# Reading a nanobody interface on a MoaD/ThiS family protein

A leucine on one of the target's strands lay in the middle of the site, touched by two different loops of the binder. The target was a MoaD/ThiS family protein from Nesterenkonia, and the binder was a 126-residue nanobody.

Target sequence: MGEVTVRLYAAAAEAAGTHQLGLQLPHDPAPLQQLITQLQKTVPAASDSATSSSTAASGTSPSLQRVCDQSSFLINGTRAAVDTGQVRAGDVVDVLPPFAGG

Starting nanobody: EVQLVESGGGLVQAGDSLRLSCTASGRTSSIYAMAWFRQAPGKEREFVSVIYWKEGIWDYADSVRGRFSISADSAKNTVYLQMNSLKPEDTAVYYCAVQLGRRSRLTYGPEAYDHWGQGTQVTVSS

Predicted starting complex, target first:
């Protein structure tokens, strides 16, 4: 069992409803992509159902999945690529949404 | 239906530790989140900690971060609140609460919780 601190910024914090979470890794180490997928599936979305409500219209924030798809990631302060990064127990992961255009 | 039973409260001295537990029974498979709240005399009920045990997420109120620790034993449908370095200001009735079914967002207010325990008194003397 491994525990990671995930810090969420700007649109990512808004989508998740908090700026920091404790998150349990299923394996140590684990691919960064796996952590991001776990975060997206684990943190509830703003909408209850895609077919019964529109998430693109006014009144709801973008899903954490959409925000993460366009975000950069740091592992312990160092930029990591989603396809090659590795996280270990005790790591701090920062989720940084894009600078321009939103 | 879900019933919640808290235990572990008591009278301790400042600096002591205490562990609260809350056991859920009934339709526990519908539990989405379990949380601890507390209410001091003359004050409103305040959030202490929450765990989404099936999803591996947890959080704390800033006033207890670093001193309190939430954990779960899913085999026993039990959550624990380990309270270290207790202060007189931690004196309160501590309530366990559950959120049934998934909500559209993480929930920190008491109005988002469906069932509550009876509360257990924690008193910290100087």

All structures and effects here were computed, by comparing predicted interfaces, and none was measured. Numbering runs sequentially along each chain and follows no antibody scheme.

That leucine, the target's Leu21, initially met the binder's Ile57 in CDR2 and Leu106 in CDR3. Binder residues Gly56 and Trp58 made backbone hydrogen bonds with the target's Gln24 and Gly22, farther along the same strand. Each candidate was built on the baseline, meaning the best design up to that point, and compared with it.

## 1. Y32M/D59K

For predicted binding to the target, Y32M/D59K was very harmful. The binder's Tyr32, in CDR1, had only grazed the target's Thr42, while Asp59 in CDR2 had hydrogen-bonded to the target's Thr18. The candidate could not be placed reliably. Lysine reverses the charge at 59 and cannot accept that bond, a plausible cause, although the methionine may have contributed.

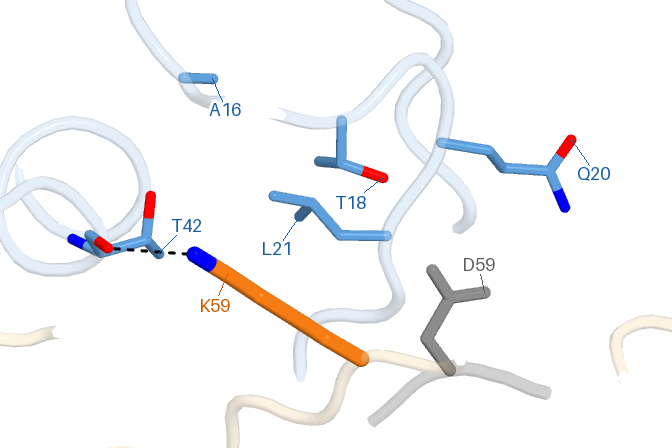
D59K near the target's Thr18, Gln20 and Leu21, with the old side chain gray, the new one orange and target residues blue. Here and below, any dashes link polar atoms that lie close in one sampled model; the text goes by what most predictions agree on, which may be fewer bonds.

## 2. D59L/R105I

The D59L/R105I mutant looked like a long step backward in the prediction. Leucine removed the polar group that had bonded to the target's Thr18, and isoleucine replaced a CDR3 arginine that had brushed the target's Pro44. No trustworthy complex emerged, and the two changes could not be separated.

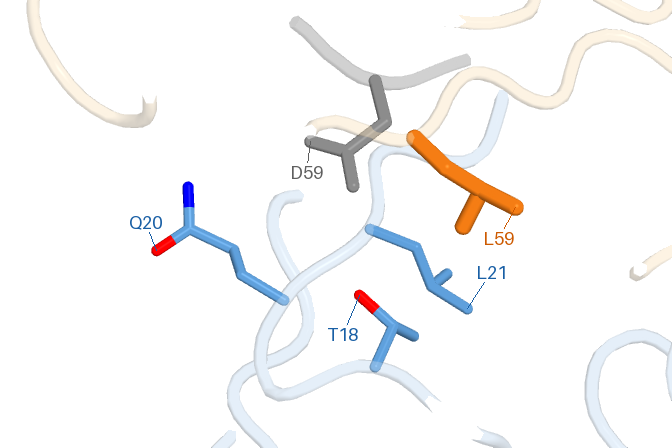
D59L beside the target's Thr18, Gln20 and Leu21.

## 3. E55D/L106P

According to the structural model, E55D/L106P decreased binding. The binder's Glu55 had rested against the target's Thr42, and Leu106 against Leu21, but the candidate's position was uncertain. Aspartate has a shorter reach than glutamate, while proline restricts the backbone and lacks an amide hydrogen, so either could have disturbed the fit.

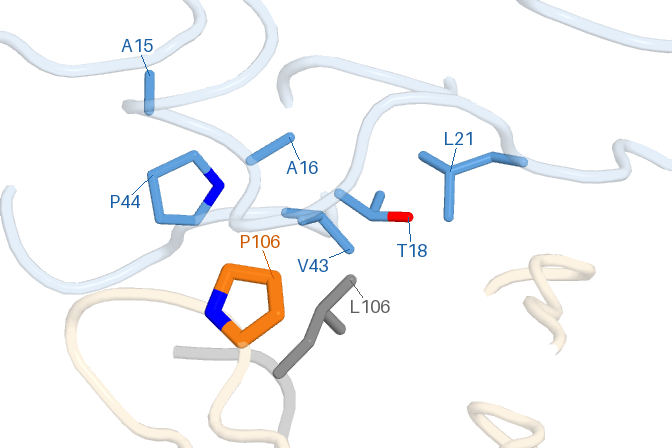
L106P with the target's Ala16, Thr18, Leu21 and Val43.

## 4. R102Y

Within the binder, the R102Y change decreased predicted affinity. Arg102, in CDR3, had lain against the target's Pro44, and the tyrosine version gave no dependable arrangement. Aromatic rings often stack well on proline, but this position may have had trouble accommodating a broad, rigid one.

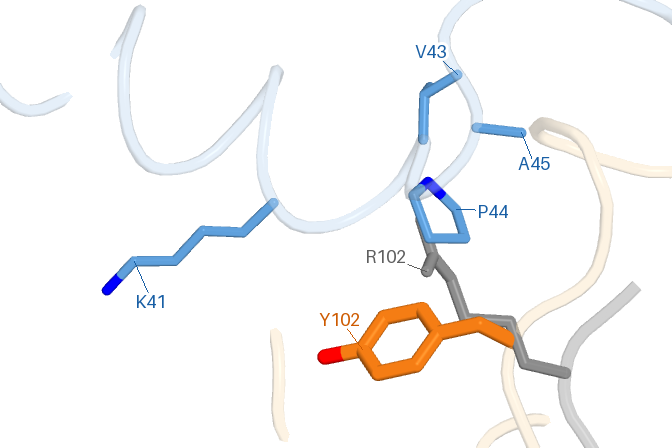
R102Y near the target's Lys41, Val43 and Pro44.

## 5. G56Q/Y113F

The computed effect of G56Q/Y113F on binding was favorable. Gln56 kept glycine's backbone hydrogen bond to the target's Gln24 and added side-chain contact with it. Position 113, in CDR3, had no consistent contact before or after. Elsewhere in the binder, Tyr32 gained a hydrogen bond to the backbone of the target's Thr42, Tyr52 settled against that threonine, and Glu55 reached the target's Lys41.

Glutamine offered the more direct explanation, though it was never tried alone. Both changes entered the baseline.

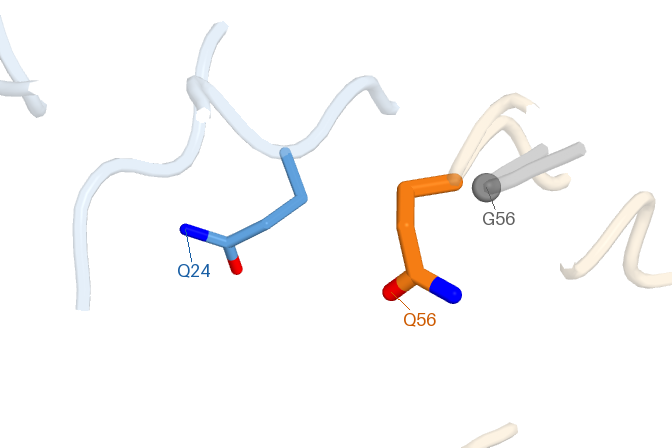
G56Q next to the target's Gln24.

## 6. L106W/Y108V

For modelled binding, L106W/Y108V was strongly detrimental. In the new baseline, Leu106 made a backbone hydrogen bond with the target's Ala16 and touched Ala16, Leu21 and Val43. Tryptophan reached Thr42 but gave up Ala16, bond included. Val108 lost tyrosine's faint contact with the target's Thr18 and Leu21.

In CDR2, Tyr52 also left the target's Thr42, and Ile57 left Gln38. An oversized ring displacing the binder would fit this pattern, though the valine might share responsibility.

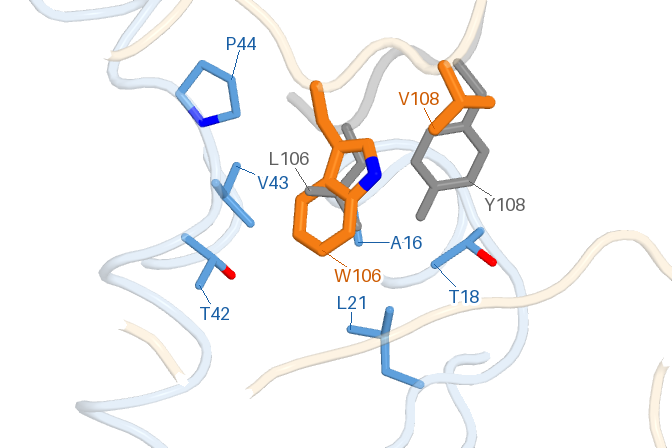
L106W/Y108V among the target's Ala16, Thr18, Leu21, Thr42 and Val43.

## 7. Y52A

The Y52A mutant looked like a major setback in the model. The ring of Tyr52, in CDR2, had leaned on the target's Thr42, and with only a methyl group left, the complex could not be predicted with confidence. The ring probably filled space at the interface, and may also have supported the neighboring binder loops.

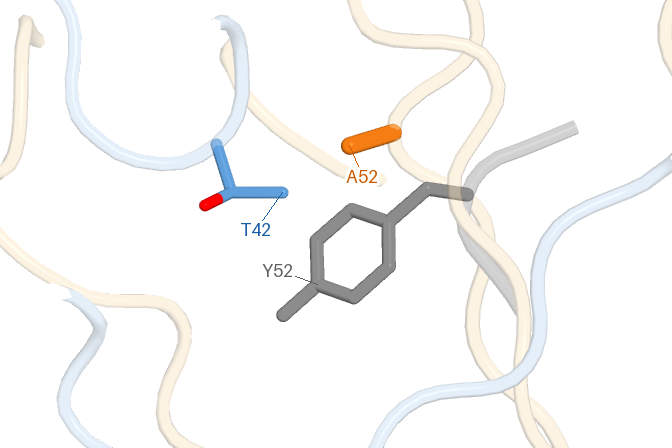
Y52A opposite the target's Thr42.

## 8. E55H

According to the structural model, E55H left binding about the same. Histidine, like glutamate, lay against the target's Lys41 and Thr42 and kept the backbone hydrogen bond from position 55 to the target's Gln38. Despite the nearby lysine, a negative charge was apparently unnecessary. The baseline retained Glu55.

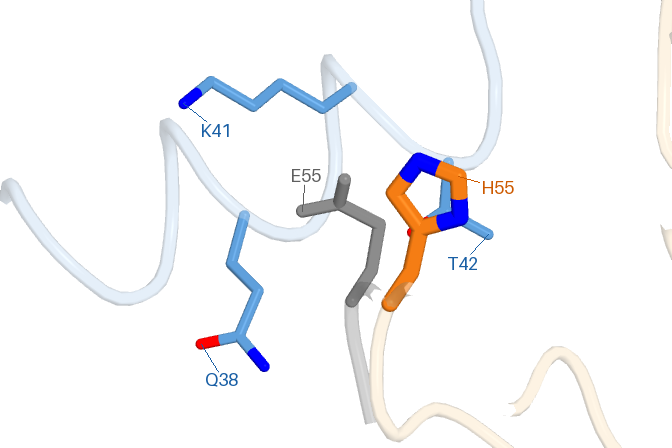
E55H alongside the target's Gln38, Lys41 and Thr42.

## 9. L106F

The L106F change increased the binder's predicted affinity. Phenylalanine preserved the backbone hydrogen bond with the target's Ala16 and the contacts with Ala16, Leu21 and Val43, while extending to Thr18 and Thr42.

These residues offer mostly nonpolar surface, including the threonine methyl groups. A flat hydrophobic ring seemed to cover more of it without sacrificing the backbone bond that the tryptophan candidate had lost. This single change joined the baseline.

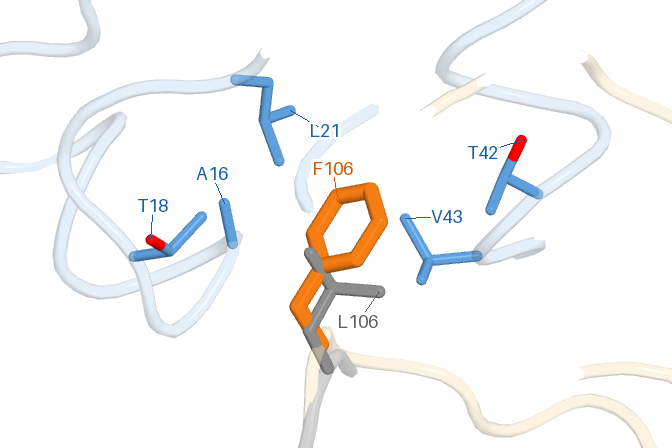
L106F surrounded by the target's Ala16, Thr18, Leu21, Thr42 and Val43.

## 10. S104N/F106D

The predicted effect of S104N/F106D was severely unfavorable. Ser104, in CDR3, had touched the target's Ala46, and Phe106 had filled the patch around Leu21 and Val43. The candidate found no convincing placement. Burying a carboxylate among nonpolar groups is costly, making aspartate the likelier culprit, although asparagine was not tested separately.

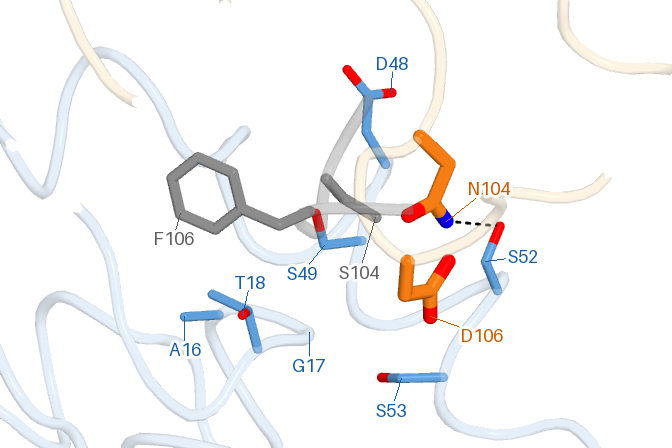
S104N/F106D with the target's Ala16, Gly17, Thr18, Asp48 and Ser49.

## 11. R103Q/S104W

For binding as computed, R103Q/S104W was highly damaging. The binder's Arg103 had only skimmed the target's Thr42, Val43 and Pro44, with Ser104 beside Ala46. The model could not settle on a complex afterward. Such modest contacts explained little, though a bulky indole or the lost charge might have altered CDR3.

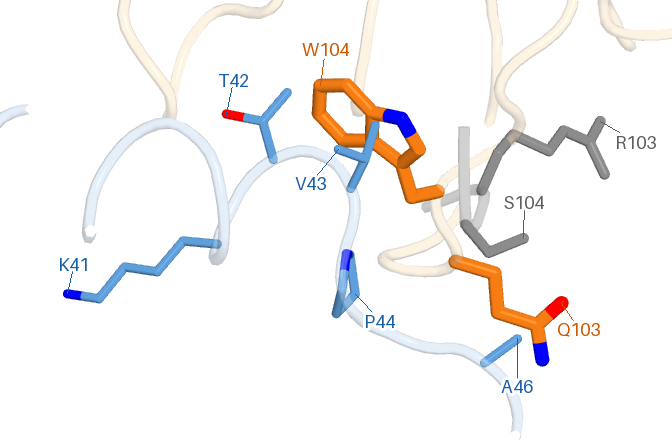
R103Q/S104W laid onto the earlier design's pose, near the target's Thr42, Val43, Pro44 and Ala46.

## 12. S104F

Honestly, the S104F mutant looked like a wash in the prediction. Phenylalanine spread from serine's partner, the target's Ala46, to Pro44 and Ala45 as well. Extra contact with this peripheral loop brought no evident benefit, so Ser104 stayed. The result also showed that the position could accept an aromatic ring.

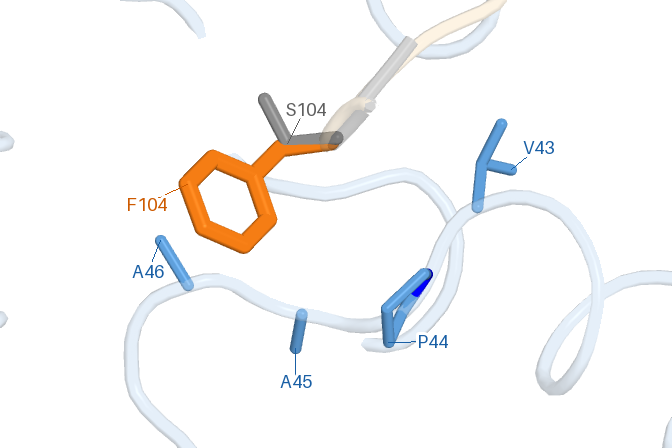
S104F along the target's Pro44, Ala45 and Ala46.

## 13. D59R

According to the structural model, D59R sharply decreased binding. Asp59 had hydrogen-bonded to the target's Thr18 and sat against Leu21, whereas the arginine candidate had no reliable docking position. This time the change stood alone. Together with the lysine and leucine candidates, it suggested a need for a short hydrogen-bond acceptor here.

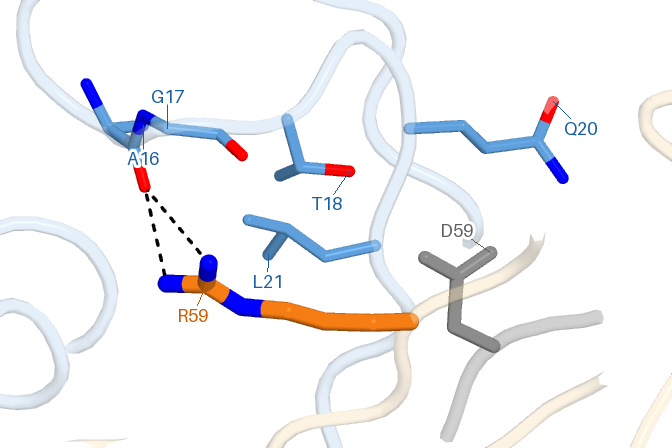
D59R facing the target's Thr18, Gln20 and Leu21.

## 14. G101R/R103Y

Within the binder, G101R/R103Y raised the expected affinity. Position 101 made no persistent target contact either way, and Tyr103 skimmed the target's Thr42, Val43 and Pro44 just as arginine had. The binder's Tyr32 actually lost its contact with the target's Thr42 and its hydrogen bonds to the backbone of Lys41 and Thr42.

The contacts did not explain the gain, and an effect on the shape of CDR3 was only a possibility. Both changes were carried into the baseline.

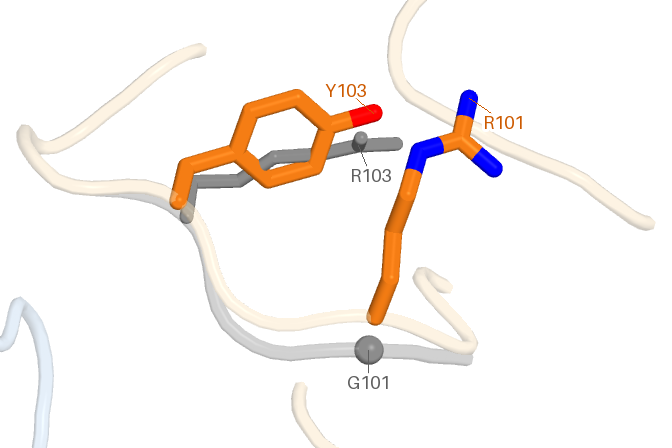
G101R/R103Y, with no target residue close enough to be drawn.

## 15. D59H/Y108F

The modelled effect of D59H/Y108F was unfavorable. His59 stayed against the target's Leu21 but exchanged the Thr18 hydrogen bond for one to the backbone of Gln20. Phe108 made firmer contact with Thr18 than tyrosine had. Meanwhile, in the binder's framework, Asp62 lost its hydrogen bond to the target's His19, and Arg65 lost contact with Gln20.

The replacement bond apparently did not make up for these losses, although neither change was isolated.

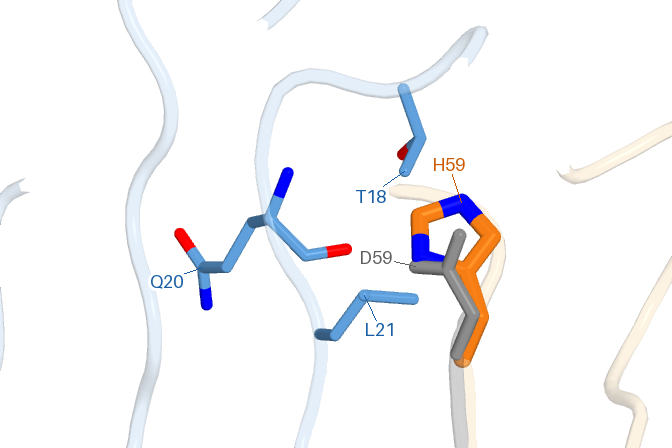
D59H by the target's Thr18, Gln20 and Leu21.

## 16. Y103E/F106V

For predicted binding, Y103E/F106V was very harmful. Val106 lost the backbone hydrogen bond with the target's Ala16 and the contacts with Thr18 and Leu21, retaining only glancing contacts nearby. Glu103 merely brushed the target's Pro44, and the binder's Asp62 lost its bond to His19. Short, branched valine probably underfilled the patch, though glutamate's share was unknown.

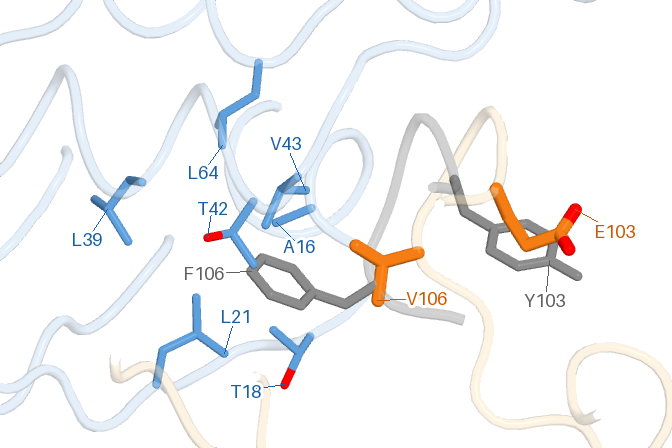
Y103E/F106V with the target's Ala16, Thr18, Leu21, Thr42 and Val43.

## 17. S104P/F106L

The S104P/F106L mutant looked like a step backward in the model. Leucine kept the backbone bond with the target's Ala16 but no longer reached Thr18 or Thr42, undoing what phenylalanine had added. Pro104 remained marginal to the interface and lost serine's light touch on the target's Ala46. The decline agreed with candidate 9, although proline may have added a cost.

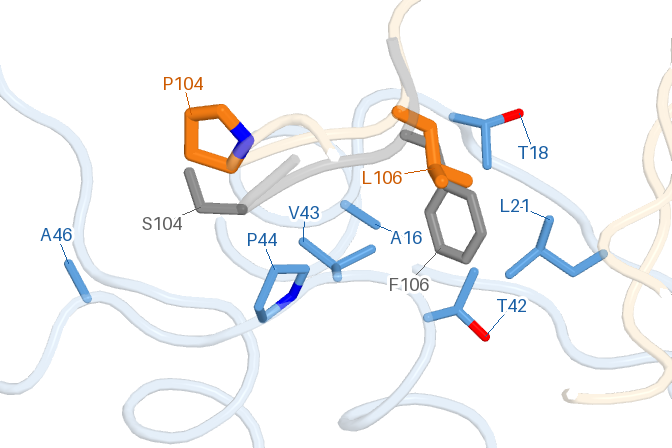
S104P/F106L near the target's Ala16, Leu21, Val43, Pro44 and Ala46.

## 18. R102T/S104D

According to the structural model, R102T/S104D left binding essentially unaffected. Thr102 kept contact with the target's Pro44 but lost arginine's hydrogen bond to the backbone of Lys41, while Asp104 rested on the target's Ala46. Unless the changes offset each other, that bond was dispensable, which would point to shape as tyrosine's problem in candidate 4. The baseline was unchanged.

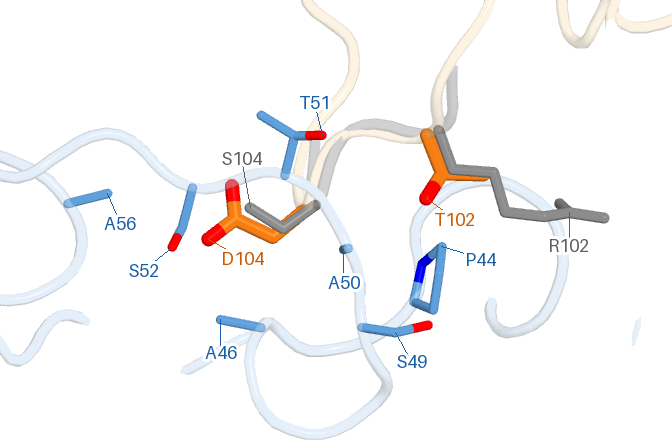
R102T/S104D beside the target's Pro44, Ala46 and Ser49.

## 19. I57D/F106Y

The I57D/F106Y changes greatly decreased predicted affinity. The binder's Ile57 had nestled between the target's Leu21 and Leu23 on the strand and Gln38 and Leu39 on a helix. Aspartate put a charge into this largely nonpolar space, while tyrosine added a hydroxyl to the ring that had covered the neighboring patch. No credible complex resulted, and either change could have been responsible.

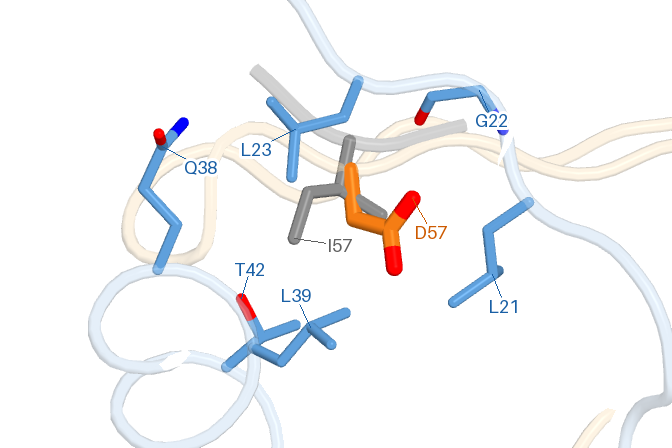
I57D laid onto the earlier design's pose, among the target's Leu21, Leu23, Gln38 and Leu39.

## What the predictions favored

The best design was candidate 14, carrying G56Q/G101R/R103Y/L106F/Y113F. It was predicted to bind far better than the starting nanobody, with a confidently modelled interface.

Final nanobody: EVQLVESGGGLVQAGDSLRLSCTASGRTSSIYAMAWFRQAPGKEREFVSVIYWKEQIWDYADSVRGRFSISADSAKNTVYLQMNSLKPEDTAVYYCAVQLRRYSRFTYGPEAFDHWGQGTQVTVSS

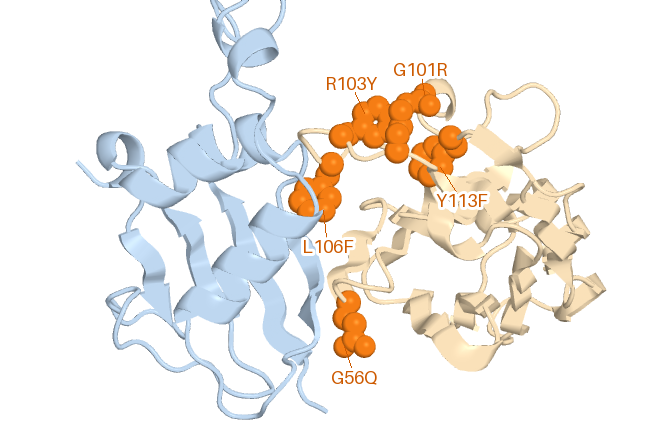
The final complex, with the target pale blue, the binder pale orange and side chains that differ from the start as orange spheres.

The predictions favored two hydrophobic anchors around the target's Leu21. Phenylalanine at binder position 106 covered the surface from Ala16 to Val43 while keeping its backbone bond, and Ile57 sat between strand and helix. Beside them, Gln56 and Trp58 paired with the target's strand, although Trp58 was never varied. Position 52 favored its tyrosine ring against Thr42, and position 59 favored aspartate bonded to Thr18.

The edges were more forgiving: 55 accepted histidine, 104 accepted phenylalanine, and threonine at 102 was tolerated together with aspartate at 104. Arg101 and Tyr103 helped as a pair, for reasons that remained unclear.

The clearest things to avoid were alanine at 52, arginine at 59 and tyrosine at 102. On the weaker evidence of paired changes, the predictions also disfavored other replacements for Asp59, a charge at either anchor, and smaller, bulkier or more polar substitutes for Phe106.